The target is the MD-2-related lipid-recognition domain-containing protein from Sophophora.

Target sequence: MKLFLLVGHIGLTISSLTEFTNIQCKTLDKSVAEFEYCYIKAVNRTYKYISLKVKMNQLPITTTKVNIALLKRYNGYKPFLYNYTVDGCRYLENPDQNPIAKYFGDLYLPFTNINHSCPFNHDIILEKLNIQFLNNHLTKVLPFPEGDYCLSMIWSLNNARVLIIKTYVALSKIAN

Starting minibinder sequence: MVDVKKLTPEQLEINLTLSKQRLKNLEANLEEALEEQPEDSPEVQELRRDIKYIREQIAMGEAERERIRAQ

All structures, and the effect of every sequence change, are computed predictions rather than measurements.

## Step 1: D50S

D50S, in the binder's second helix, is expected to hurt. The aspartate forms a salt bridge with target K72, and both hydrogen-bonds to and rests against target Y74. Serine keeps only the hydrogen bond, which suggests that this bond cannot stand in for the charge pairing and packing. The starting sequence remains the working design.

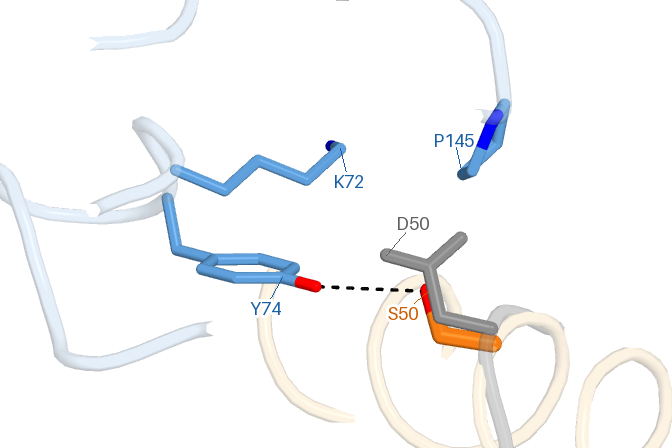
D50S, with the old side chain in gray, the new one in orange, and target K72, Y74 and P145 in blue. Here and below, any dashes link polar atoms that lie close in one sampled model; the discussion ignores those that don't recur across predictions.

## Step 2: N15W

N15W, in the first helix, brings a large predicted loss and is dropped. Tryptophan keeps asparagine's hydrogen bond to the backbone of target V141 and adds packing against V141, L142 and P143. However, binder Q11 and I14 lose contact with V141, and binder E10 leaves target P99. The bulky ring may make room for itself at its neighbors' expense.

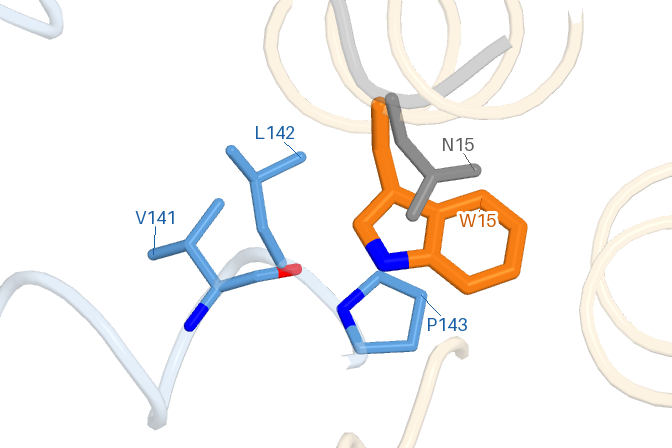
N15W beside target V141, L142 and P143.

## Step 3: E46M

The prediction is essentially unchanged by E46M, in the second helix. Methionine still lies against target Y74 but gives up glutamate's salt bridge with target K72. That bridge seems dispensable, perhaps because binder D50 pairs with the same lysine. The working design keeps E46.

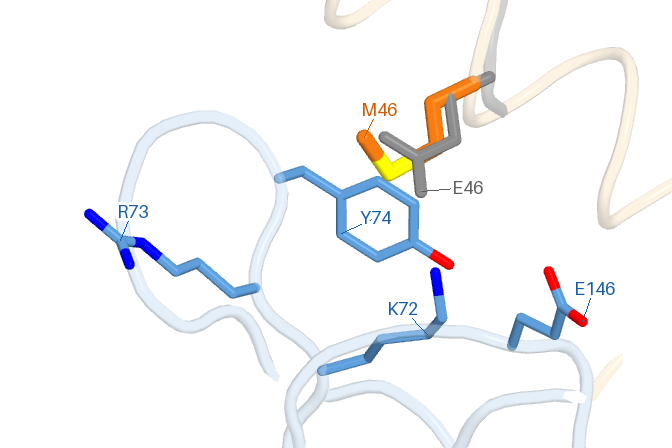
E46M with target K72, R73, Y74 and E146.

## Step 4: N15V

A predicted loss follows from N15V, so asparagine stays. Valine trades the hydrogen bond to the backbone of target V141 for nonpolar contact with V141 and L142. As with tryptophan, binder Q11 and I14 come away from V141. A side chain that branches so near the backbone may disturb how this stretch of helix meets the target loop.

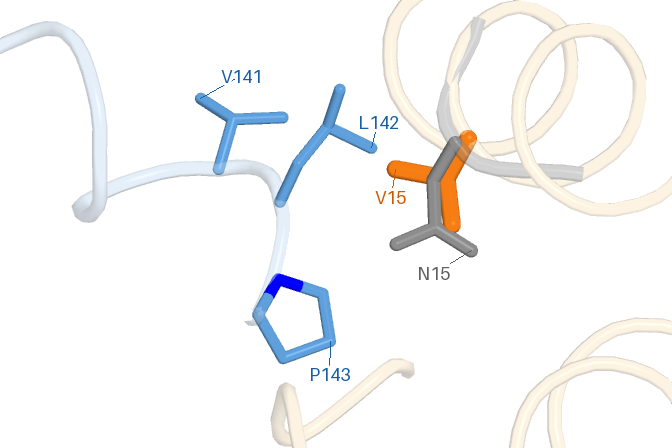
N15V next to target V141, L142 and P143.

## Step 5: V2N

V2N, in the binder's N-terminal loop, is predicted to be neutral and is not kept. Valine touches target V141, L142 and P143, whereas the polar asparagine reaches only P143. Binder R22 meanwhile picks up L142. The hydrophobic contacts at position 2 appear to be minor or easily replaced.

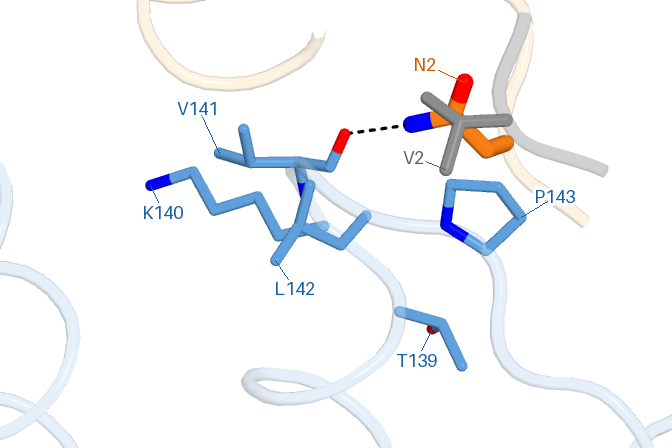
V2N alongside target residues T139 through P143.

## Step 6: Q57R

Q57R, in the second helix, is expected neither to help nor to hurt. Glutamine and arginine both lean on target P143, and the added positive charge finds no partner on the target. Q57 stays.

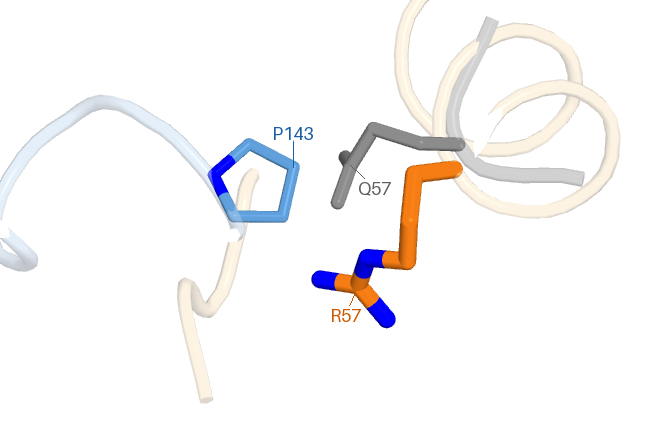
Q57R near target P143.

## Step 7: D50Q

D50Q gives a predicted loss and is set aside. The longer, uncharged glutamine touches only target P145, giving up the salt bridge with K72 and both interactions with Y74. Among other shifts, binder E43 also loses Y74. Polarity alone does not seem to meet the needs of this site.

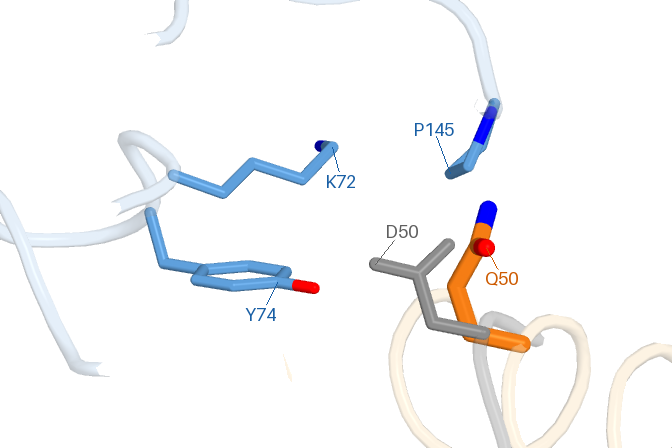
D50Q with target K72, Y74 and P145.

## Step 8: D50V

D50V is expected to hurt. Valine sits against target K72 and P145, but it can neither balance the lysine's charge nor hydrogen-bond to target Y74. Nonpolar contact appears to be a poor exchange for those interactions, and the aspartate is retained.

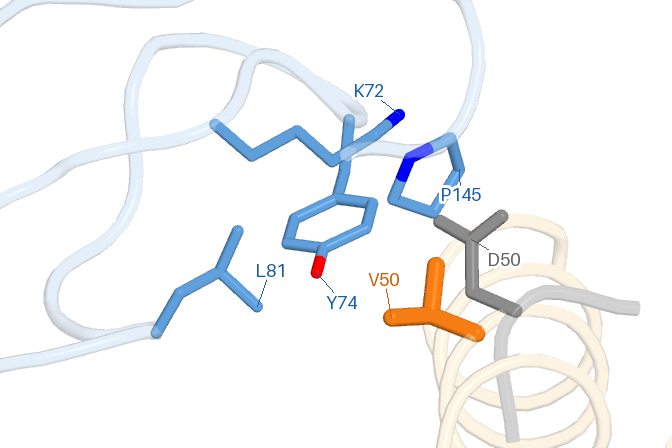
D50V among target K72, Y74, L81 and P145.

## Step 9: D50L

With D50L the result is a predicted loss. Leucine meets target K72 and P145 as valine does, again without the salt bridge or hydrogen bond. Contacts along the first helix also rearrange, with binder R22 moving from target F80 to Y82. A larger hydrophobic surface apparently does not compensate, and the working design is still the starting sequence.

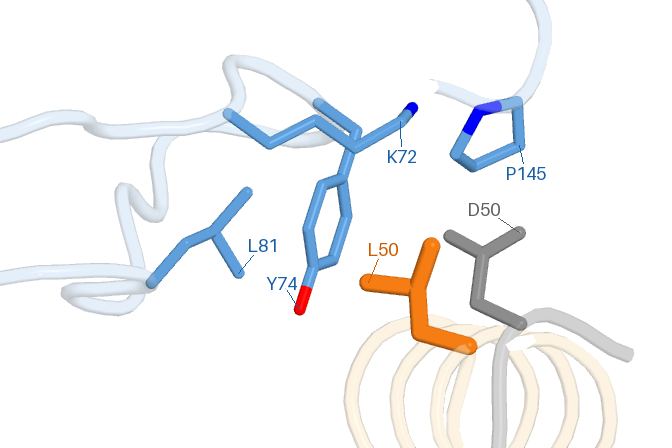
D50L amid target K72, Y74, L81 and P145.

## Step 10: S19T

S19T, in the first helix, is expected to help and enters the working design. Serine only grazes target P143, and threonine makes similarly faint contact with Y82, L142 and P143.

The clearer changes are nearby. Binder R22 leaves target F80 to lie against L81 and Y82, forming a hydrogen bond with the tyrosine, while binder Q21 loses Y82 and binder L26 loses F80. The extra methyl group may act indirectly by adjusting how the helix sits, since its own contacts explain little.

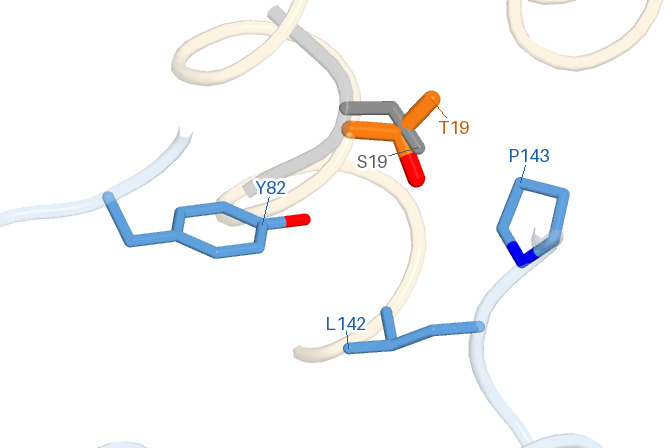
S19T near target Y82, L142 and P143.

## Step 11: E66A

E66A leaves the prediction about level with the new working design. The position lies late in the second helix, where neither glutamate nor alanine makes lasting contact with the target, so removing the charge has little to disturb. The substitution is not carried forward.

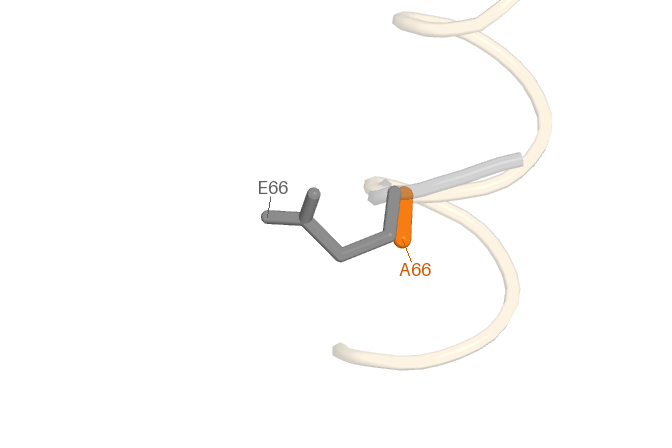
E66A, with no target residue close enough to be drawn.

## Step 12: L16I

No real change is predicted for L16I. Although it directly follows binder N15 in the first helix, neither leucine nor isoleucine engages the target consistently, which probably explains the indifference to shape. L16 remains.

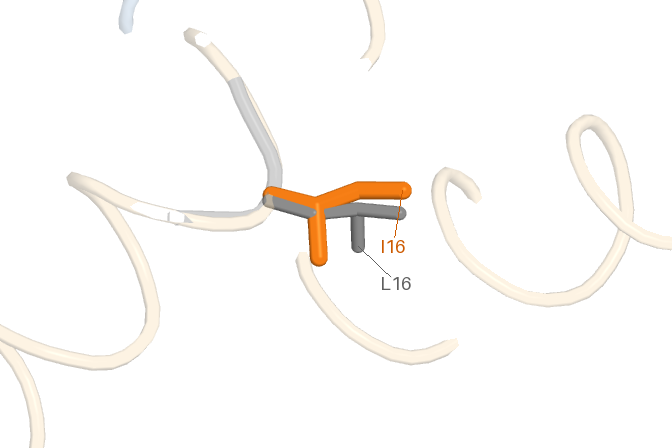
L16I, which has no target residue near enough to show.

## Step 13: D50I

D50I is expected to hurt badly and is discarded. Isoleucine touches target K72 and P145 but loses the salt bridge and all contact with Y74. Binder R22 also gives up target Y82 and returns to F80, undoing part of the rearrangement seen with S19T. Disturbing both helices may account for the size of the loss.

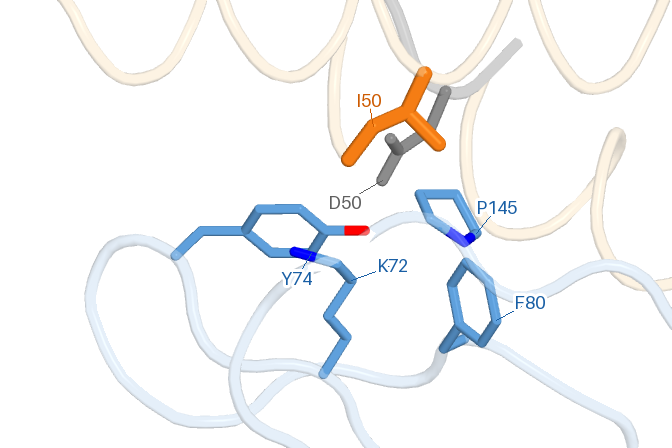
D50I with target K72, Y74, F80 and P145.

## Step 14: N25F

N25F, in the first helix, comes out even in the prediction. In the working design, asparagine touches target L81 and hydrogen-bonds to its backbone. Phenylalanine loses that bond but lies against both L81 and Y82. The new packing may roughly offset what is lost, and N25 is kept.

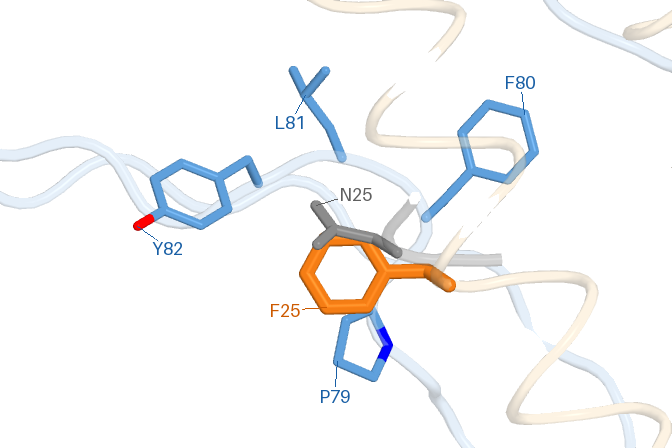
N25F beside target P79, F80, L81 and Y82.

## Step 15: L18F

L18F, in the first helix, produces a predicted loss. Leucine nestles among target Y82, Y84, I100 and L142. Phenylalanine keeps the last two and reaches Y103 but loses Y82 and Y84, while binder N25 and L26 come off target L81. The rigid ring probably fits this hydrophobic patch less well, so leucine stays.

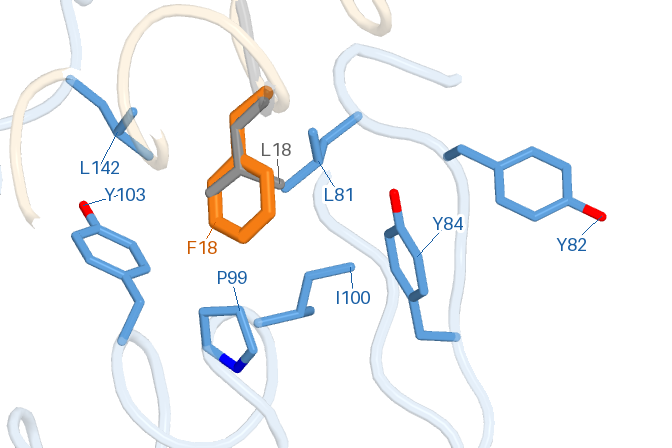
L18F among target residues including Y82, Y84, I100, Y103 and L142.

## Step 16: R22M

R22M, in the first helix, yields a predicted gain and joins S19T in the working design. Arginine contacts target L81, Y82 and F144, with hydrogen bonds to Y82 and the backbone of P143. Methionine gives up both bonds and settles against F80, L81, L142 and F144.

These four target residues are all hydrophobic, so an uncharged, flexible side chain plausibly suits them better than a charged one. Neighbors adjust too: binder L18 gains target L81 and binder T19 gains P143, while binder N25 loses its hold on L81.

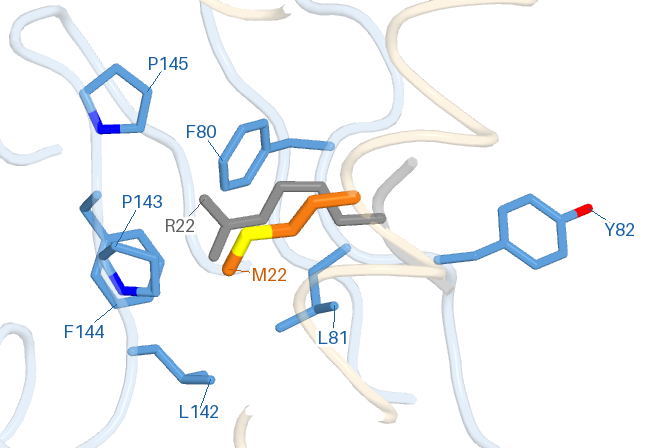
R22M with target F80 through Y82 and L142 through P145.

## Step 17: N15M

N15M is expected to make little difference and is not adopted. Methionine replaces the hydrogen bond to the backbone of target V141 with packing against V141 and P143, so that bond appears replaceable. Unlike tryptophan and valine, this unbranched side chain leaves binder Q11 and I14 on V141, which may be why it is tolerated.

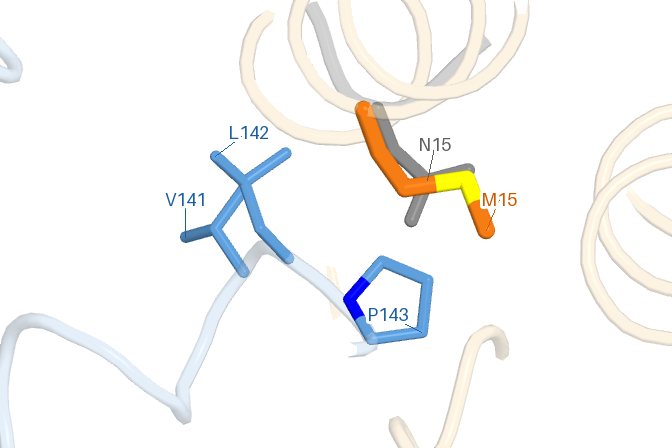
N15M alongside target V141, L142 and P143.

## Step 18: M22I

M22I brings neither a predicted gain nor a loss. Isoleucine keeps target F80 and L81 but no longer reaches L142 or F144. Elsewhere, binder E43 forms a salt bridge with target K78 and binder I54 meets target P143, possibly making up the difference. Methionine stays in the working design.

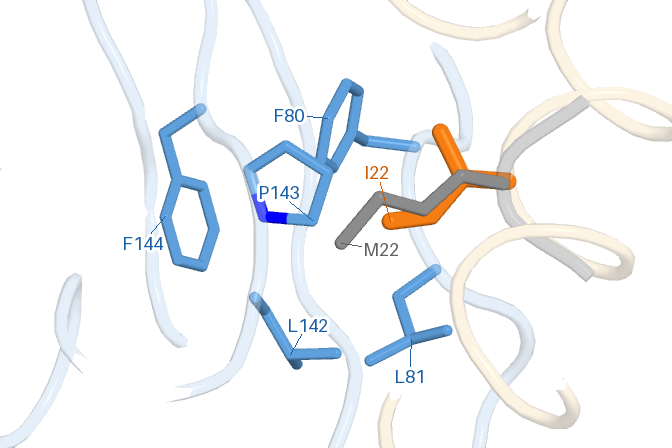
M22I with target F80, L81, L142, P143 and F144.

## The resulting design

The best design overall is S19T+R22M, a large predicted gain over the start, with a confidently modelled interface.

Final sequence: MVDVKKLTPEQLEINLTLTKQMLKNLEANLEEALEEQPEDSPEVQELRRDIKYIREQIAMGEAERERIRAQ

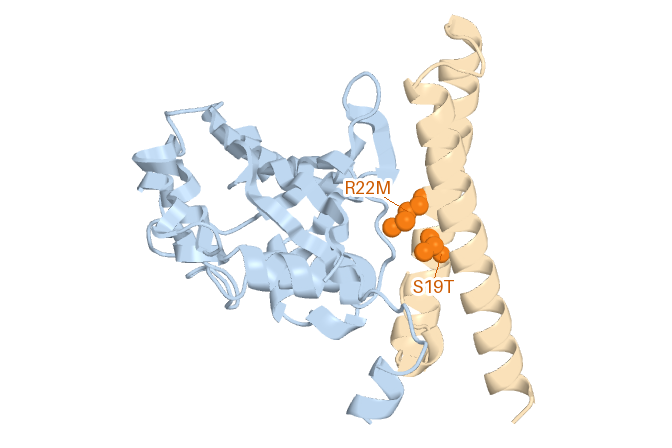
The whole final complex, with the target in pale blue, the binder in pale orange and the side chains of S19T+R22M as orange spheres.

## What this target wants from a binder

The predictions favor a first helix that lays nonpolar side chains across two target segments, F80 to Y82 and V141 to F144. Binder position 22 does better with methionine than with arginine, and isoleucine serves about as well as methionine. Position 18, which also reaches target I100, favors leucine over phenylalanine, and position 19 favors threonine over serine. At position 15, asparagine or methionine fits beside target V141, while tryptophan and valine are best avoided.

On the second helix, the predictions favor aspartate at binder position 50, pairing with target K72 and hydrogen-bonding to Y74. Serine, glutamine, valine, leucine and isoleucine are all expected to hurt there, so the hydrophobic chemistry that suits position 22 does not transfer to this site. Binder positions 2, 16, 25, 46, 57 and 66 each tolerate the one substitution tried, without a predicted gain.